Client: The target is a YolD-like family protein from Bacillus: MLPEHVARLNPIIDEQQAEEFEAAIAYAMSVNKPLIFSIYESGVVNQLKGFTQYINYEKKMLHIKELSDDIHFVLLDDIVGVSYD

The starting nanobody, numbered sequentially like the target, is: EVQLQASGGGLVQAGGSLRLSCAASRSIFGILAMGWYRQAPGKQRELVASIDVMGSTNYPDSVKGRFAISRDNAENTVYLQMNSLKPEDTAVYYCNTEGLFTNDFWGQGTQVTVSS

A model of the two together, with the target as the first chain:
């Protein structure tokens, strides 16, 4: 756990957010549309726009393809936001 | 949160067929994956069929070619068609939802008994 005074704490997503993120991913995958993911990494939140191509349930990881065709592997624990484009 | 109700079990002769239904208490449109599991007395619960939001299915070799899972979002129901049933298919069958950020939810089971 990071010190309160020095670093940003990891956001805790609540049950409602979990349901909303999951529904958005399910919908976007079913209609092949991109999402904007907010990813917390090393104290910083960055946005990634892309298509969810595969869900690795064992590793708890998404394979997200950008419009540039670059593939990103993103852990579920790092996702703090999901929104439509 | 979703409540699941499995039904359609019963007694059937070997070689026969059954269709199980799993009705959800709310829309399944936002549920990424649903599945069927079975558990015989003294054995661990095992996956029998799964289907994701894209319609992709998965089956273990023990049932592949005999069982078919399908998903009806309009009816909020997942089905398991079981053909060419064998006595070793005898078990309590459970349906579930498989979440990413959310918990898995399990329905009450339905008994399937296949007599020789």
């Amino acid at each position: 756990m990071l010190p309160e005074h020095v670093a940003r704490l990891n956001p805790i997503i609540d049950e409602q957010q979990a349901e909303e993120f999951e529904a958005a991913i399910a919908y976007a995958m079913s209609v092949n549309k991109p999402l904007i993911f907010s990813i917390y990494e090393s104290g910083v939140v960055n946005q990634l726009k892309g298509f969810t191509q595969y869900i690795n349930y064992e590793k708890k990881m998404l394979h997200i393809k950008e419009l540039s065709d670059d593939i990103h592997f993103v852990l579920l624990d790092d996702i703090v936001g999901v929104s439509y484009d | 949160e979703v409540q699941l109700q499995a039904s359609g079990g019963g007694l059937v002769q070997a070689g026969g067929s059954l269709r199980l239904s799993c009705a959800a208490s709310r829309s399944i449109f936002g549920i990424l994956a649903m599945g069927w599991y079975r558990q015989a007395p003294g054995k661990q619960r095992e996956l029998v069929a799964s289907i994701d939001v894209m319609g992709s299915t998965n089956y273990p070799d023990s049932v592949k070619g005999r069982f078919a899972i399908s998903r009806d979002n309009a009816e909020n129901t997942v089905y398991l068609q079981m053909n060419s049933l064998k006595p070793e298919d005898t078990a309590v069958y459970y349906c579930n939802t498989e979440g990413l950020f959310t918990n898995d939810f399990w329905g009450q089971g339905t008994q399937v008994t296949v007599s020789s």

Consultant: Every structure and binding outcome here is computed, not measured.

Client: Binder Phe101, in CDR3, contacts target Ile13, Ala18, Phe21, Glu22, Ile25, Leu76 and Ile79. Can I order valine in place of Phe101 without losing binding?

Consultant: No, predicted binding drops, and no reliable pose emerges. Valine is probably too small for that largely hydrophobic pocket.

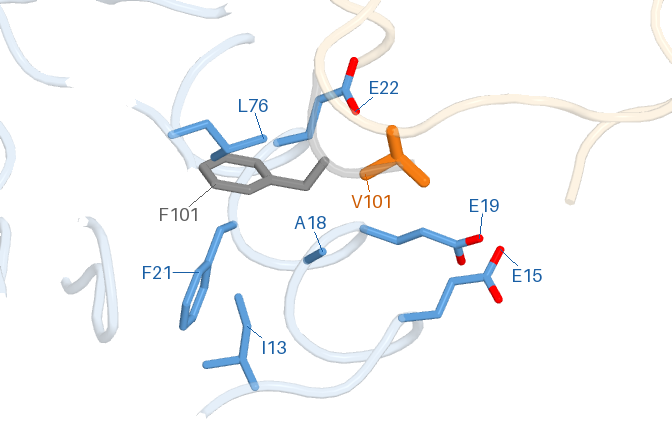
Valine in place of Phe101 near target Phe21 and Leu76, with the old side chain gray, the new orange and target residues blue. Here and below, any dashes link polar atoms that lie close in one sampled model; the text counts only contacts that most of the models share.

Client: In CDR2, Met54 touches target Met29; in CDR3, Glu98 touches target Tyr57. Is the effect of arginine in place of Met54, with lysine in place of Glu98, positive, negative or null?

Consultant: Positive for predicted affinity, so both enter the parent sequence. Both contacts persist, and Arg54 adds hydrogen bonds to the target backbone at Met29, Thr52 and Gln53. Those bonds may help, as may extra positive charge against an acidic target, but neither replacement is isolated.

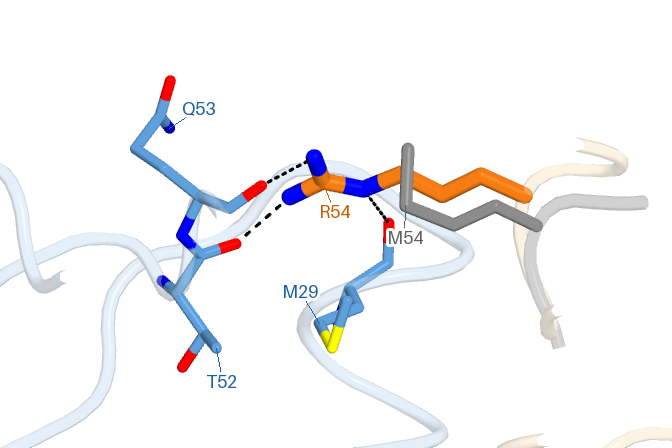
Arginine in place of Met54, with target Met29, Thr52 and Gln53.

Client: Ala33, in CDR1, only grazes target Tyr57. Would lysine in place of Ala33 make a stronger or weaker binder?

Consultant: Stronger, as modelled, and it is carried forward. Lys33 rests against Tyr57, presumably because its longer chain reaches an aromatic surface that alanine scarcely can.

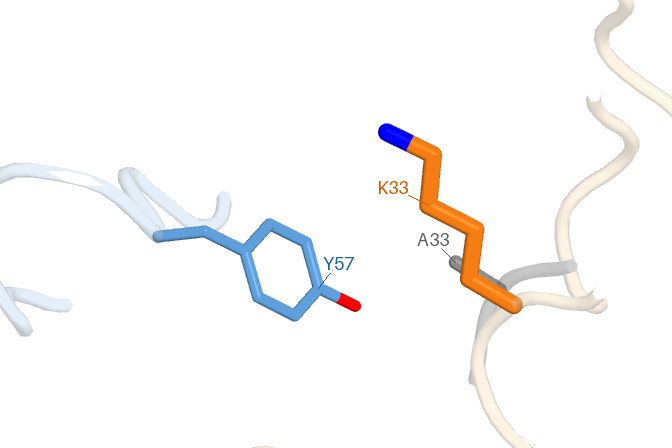
Lysine in place of Ala33, beside target Tyr57.

Client: Binder Gly30 skims target Glu22, Ala23 and Ala26. Binder Leu100 contacts target Ile55, Tyr57, Leu62 and Leu76, and its backbone hydrogen-bonds to Glu22. Can I safely order aspartate in place of Gly30 and proline in place of Leu100?

Consultant: No, binding is expected to drop. The pose shifts, Asp30 finds no lasting partner, and binder Leu32 loses contacts. Pro100 keeps most of the packing but not the hydrogen bond. Proline's missing amide hydrogen could be responsible, as could aspartate's charge near Glu22.

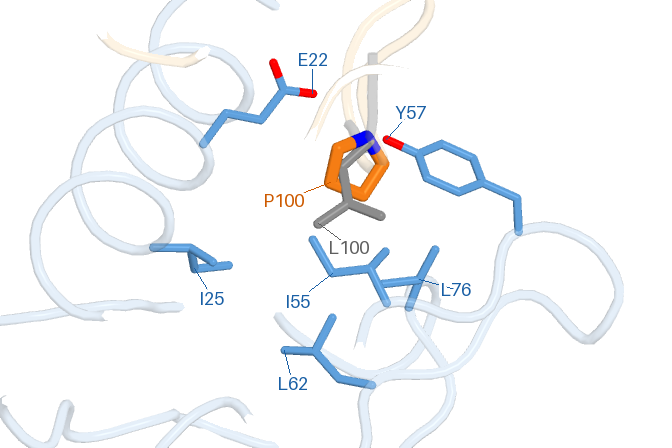
Proline in place of Leu100, with target Glu22, Ile55, Tyr57 and Leu76.

Client: Binder Thr102 touches target Ala18 and Glu19 and, like Leu100, hydrogen-bonds to target Glu22. What is the effect of arginine in place of Leu100 plus leucine in place of Thr102?

Consultant: Strongly negative for predicted affinity, with no dependable pose. Plausibly, arginine suits the hydrophobic patch poorly, while leucine lacks the hydroxyl that bonds to Glu22.

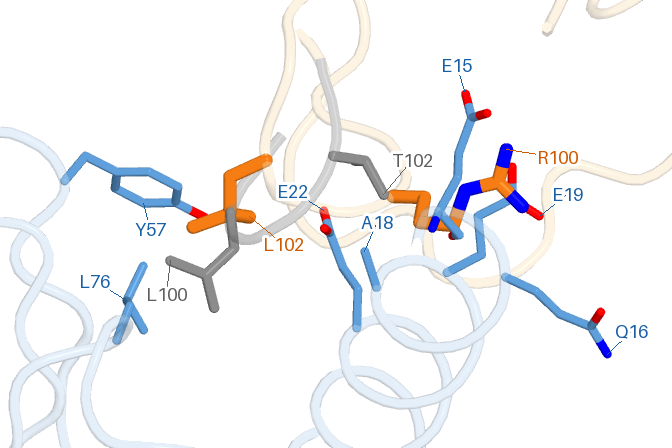
Arginine in place of Leu100 and leucine in place of Thr102, overlaid on the parent pose near target Glu19, Glu22 and Tyr57.

Client: In CDR1, Phe29 now just brushes target Ala26, and Gly30 skims the same helix. With leucine in place of Phe29 and serine in place of Gly30, is the binder stronger or weaker?

Consultant: Stronger by prediction, and both join the parent sequence. Leu29 lies against target Tyr27, their backbones hydrogen-bonded, while the new serine meets target Ala23. Together they seem to seat the loop more closely on the helix.

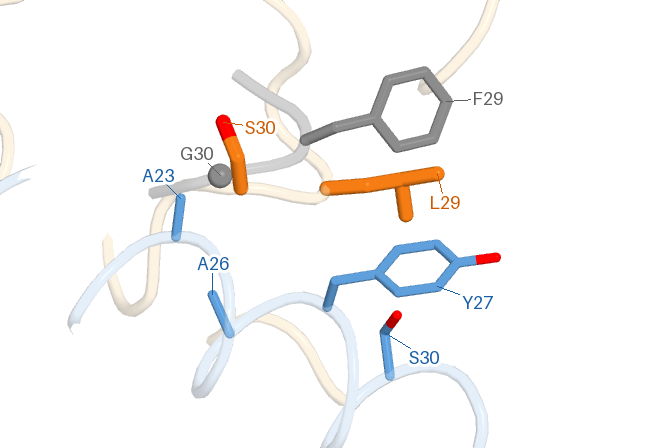
Leucine in place of Phe29 and serine in place of Gly30, with target Ala23, Ala26 and Tyr27.

Client: Binder Leu32 touches target Glu22, Ile25, Ala26 and Ile55; Ser56, in CDR2, has no stable contact. Can I order proline in place of Leu32 and asparagine in place of Ser56 without losing binding?

Consultant: Yes, computed binding improves, and both are kept. Pro32 retains only Glu22 and Ala26, and Asn56 stays unengaged. Binder Leu100 gains target Ile25, while Arg54 loses its bond to target Gln53. These contacts don't readily explain the gain; proline may stiffen the loop.

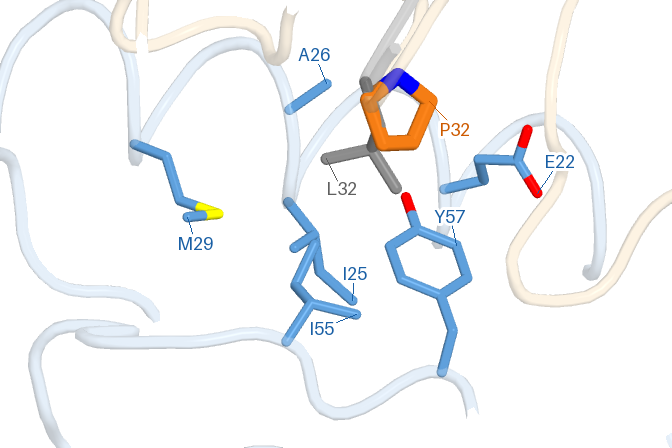
Proline in place of Leu32, with target Glu22, Ile25, Ala26 and Ile55.

Client: Binder Phe101 still fills the pocket around target Phe21 and Leu76. Is asparagine in place of Phe101 positive, negative or null?

Consultant: Strongly negative in the predictions. Asn101 keeps the backbone hydrogen bond to target Glu22 and adds a bond to target Asp77, but the ring's packing is gone. A polar bond apparently cannot repay that lost hydrophobic burial.

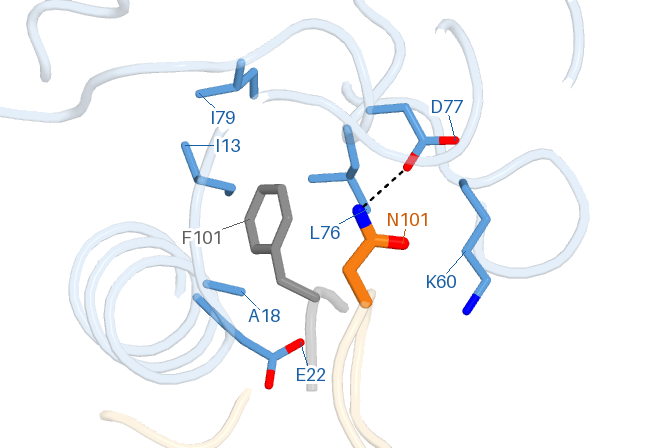
Asparagine in place of Phe101, with target Glu22, Leu76 and Asp77.

Client: Beside that pocket, binder Leu100 covers target Ile25, Ile55 and Tyr57. Would glycine in place of Leu100 with asparagine in place of Phe101 be stronger or weaker?

Consultant: Far weaker, as computed, and the variant has no convincing placement. Removing both large hydrophobic side chains probably leaves CDR3 without an anchor.

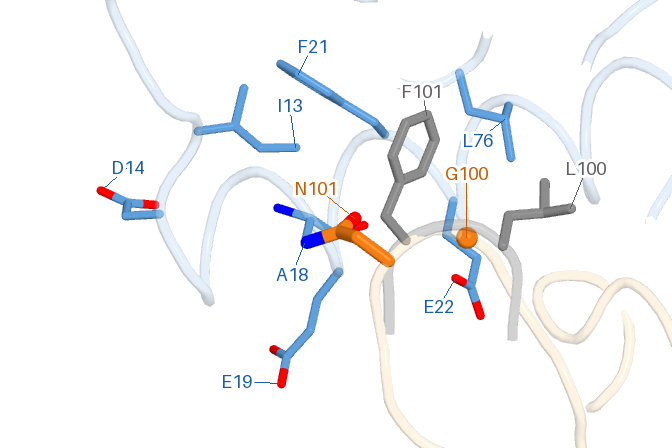
Glycine in place of Leu100 and asparagine in place of Phe101, overlaid on the parent pose near target Phe21, Glu22 and Leu76.

Client: Binder Arg54 bonds to the backbone of target Met29, and binder Thr102 to target Glu22. Can I order proline in place of Arg54 and glycine in place of Thr102 without worry?

Consultant: No, predicted binding falls sharply. Neither new residue holds a contact, the binder shifts, and CDR1 loses target Tyr27 and Ala23, although binder Phe105 reaches target Glu19. Losing hydrogen bonds from two loops at once may unseat it.

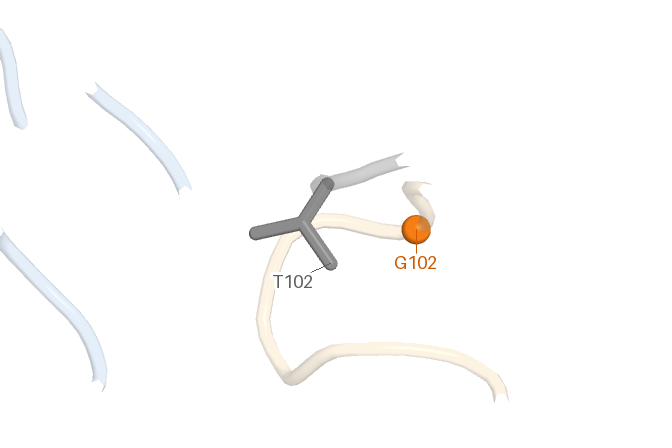
Glycine in place of Thr102, with the parent overlaid on the new pose and no target residue near enough to draw.

Client: Binder Leu29 lies on target Tyr27, and Phe101 sits in its pocket. How does methionine in place of Leu29, with valine in place of Phe101, affect affinity?

Consultant: Very negatively, by prediction. The methionine preserves the Tyr27 contacts and adds target Ser30, but Val101 holds only target Ala18 and the backbone bond to Glu22. The underfilled pocket is the likelier cause, since valine alone also fares worse.

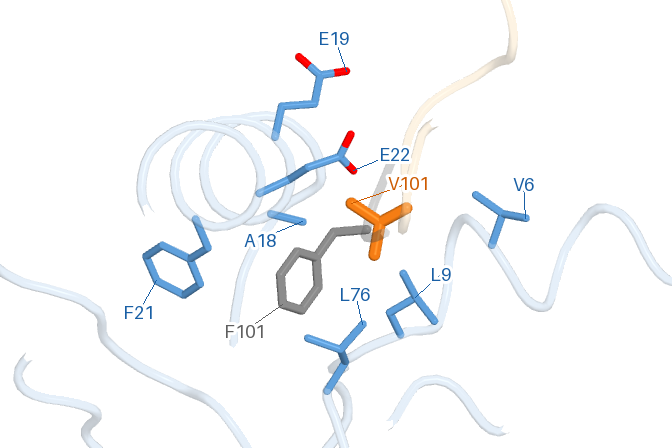
Valine in place of Phe101, with target Ala18, Phe21, Glu22 and Leu76.

Client: Binder Lys33 leans on target Tyr57. Would serine in place of Lys33, with glycine in place of the pocket residue Phe101, be stronger or weaker?

Consultant: Far weaker in the modelling, with no trustworthy pose. Glycine offers the pocket no side chain, and serine is probably too short for Tyr57; their shares can't be separated.

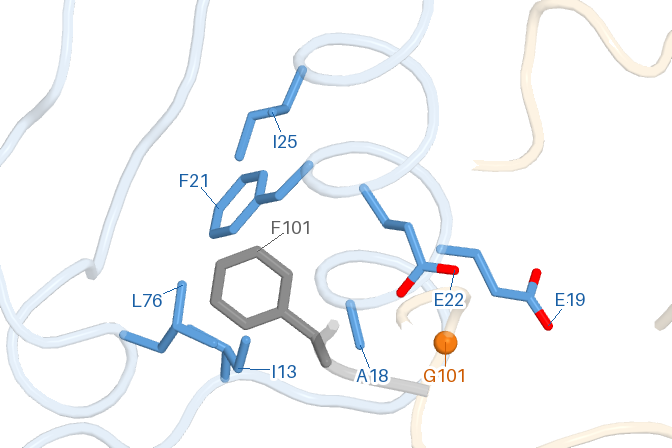
Glycine in place of Phe101, overlaid on the parent pose near target Phe21, Ile25 and Leu76.

Client: Gly99, in CDR3, lightly brushes target Glu22 and Tyr57. Can I order tyrosine in place of Gly99 and keep binding?

Consultant: No, a large drop is expected. Tyr99 presses against Glu22, but binder Phe101 loses target Ile79, and Thr102 loses target Ala18 and Glu19. Glycine's small size or flexibility probably lets those neighbours settle properly.

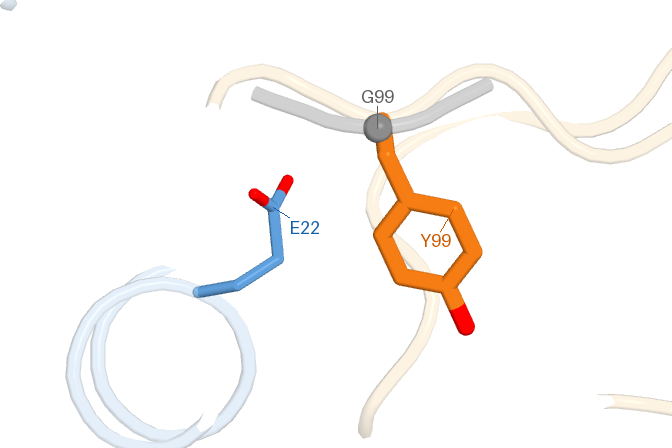
Tyrosine in place of Gly99, beside target Glu22.

Client: Binder Pro32 touches target Glu22 and Ala26, while Phe101 reaches target Ile25 and Ile79 within its pocket. Is alanine in place of Pro32, with tyrosine in place of Phe101, positive, negative or null?

Consultant: Strongly negative for computed affinity. Ala32 merely grazes target Ile55 and Tyr57, and Tyr101 keeps part of the pocket but loses Ile25 and Ile79. The hydroxyl may be unwelcome there, though losing proline could also matter.

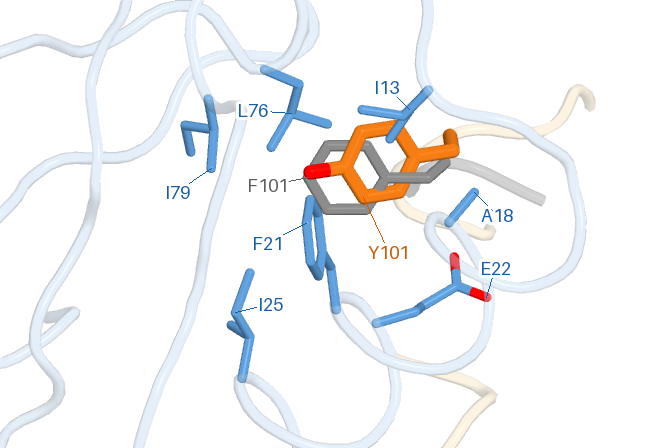
Tyrosine in place of Phe101, with target Phe21, Ile25, Leu76 and Ile79.

Client: Binder Pro32 and Thr102 both contact target Glu22. Would leucine in place of Pro32 and arginine in place of Thr102 give a stronger or weaker binder?

Consultant: Weaker, as predicted. Leu32 regains its earlier contacts, and binder Arg102 and Arg26 form salt bridges with target Glu19. However, threonine's side-chain bond to Glu22 disappears, and binder Leu100 and Phe101 both lose target Ile25. Those losses may outweigh the salt bridges.

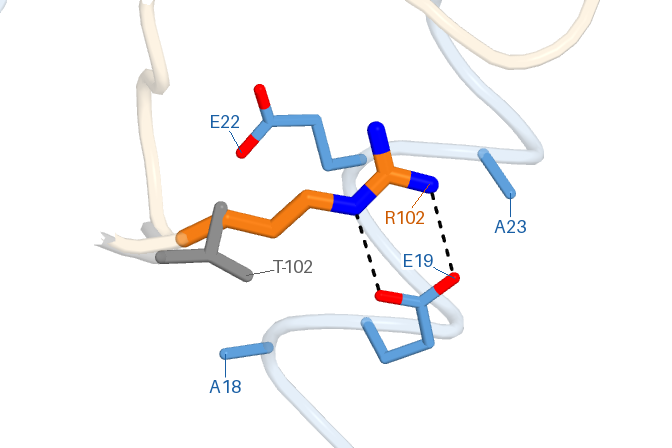
Arginine in place of Thr102, with target Ala18, Glu19 and Glu22.

Client: Binder Arg54 bonds to target Met29, and Thr102 to target Glu22. Can I order glutamine in place of Arg54 and arginine in place of Thr102 without losing binding?

Consultant: No, modelled binding drops. Gln54 touches Met29 without the hydrogen bond. Arg102 forms a salt bridge with target Glu15, and binder Arg26 with target Glu19, but the side-chain bond to Glu22 is again missing. Either lost bond could contribute.

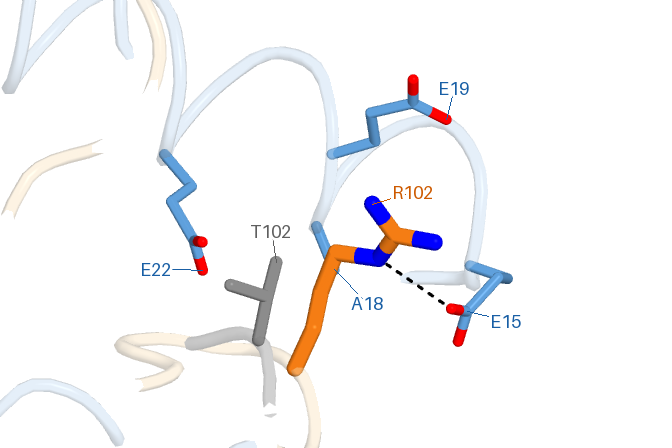
Arginine in place of Thr102, with target Glu15, Ala18, Glu19 and Glu22.

Client: Which design is best overall?

Consultant: The parent sequence carrying Leu29, Ser30, Pro32, Lys33, Arg54, Asn56 and Lys98. It is predicted to bind far better than the start, with a confidently modelled interface: EVQLQASGGGLVQAGGSLRLSCAASRSILSIPKMGWYRQAPGKQRELVASIDVRGNTNYPDSVKGRFAISRDNAENTVYLQMNSLKPEDTAVYYCNTKGLFTNDFWGQGTQVTVSS

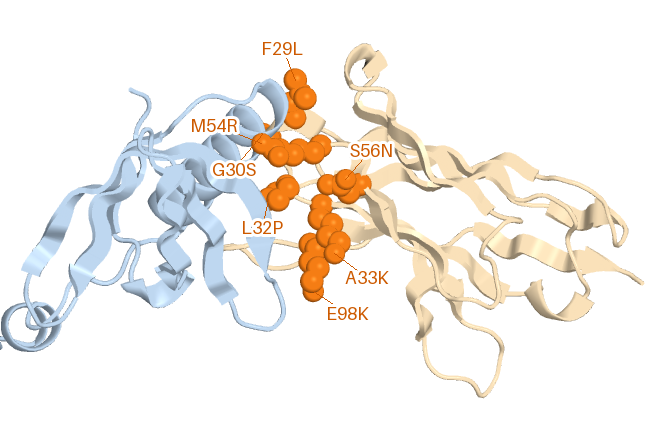
The final complex, with the target pale blue, the binder pale orange and side chains that differ from the start as orange spheres.

Client: What does this target want from a binder?

Consultant: The predictions favor a hydrophobic CDR3 anchor: Phe101 in the pocket lined by target Ile13, Phe21, Ile25, Leu76 and Ile79, with Leu100 across target Ile55 and Tyr57. They favor flanking these with tiny Gly99 and hydroxyl-bearing Thr102, so that target Glu22 hydrogen-bonds to both the loop's backbone and the threonine.

Around that anchor, they favor binder Leu29, Ser30 and Pro32 along the target helix from Glu22 to Tyr27, long Lys33 and Lys98 against target Tyr57, and Arg54 donating a hydrogen bond to the backbone of target Met29. Of these, only Lys33 shows its benefit alone.

They argue against small or polar residues at binder position 101 and bulk at 99. From paired replacements, they also caution against proline, glycine or arginine at 100, and against trading Thr102's hydrogen bond for salt bridges.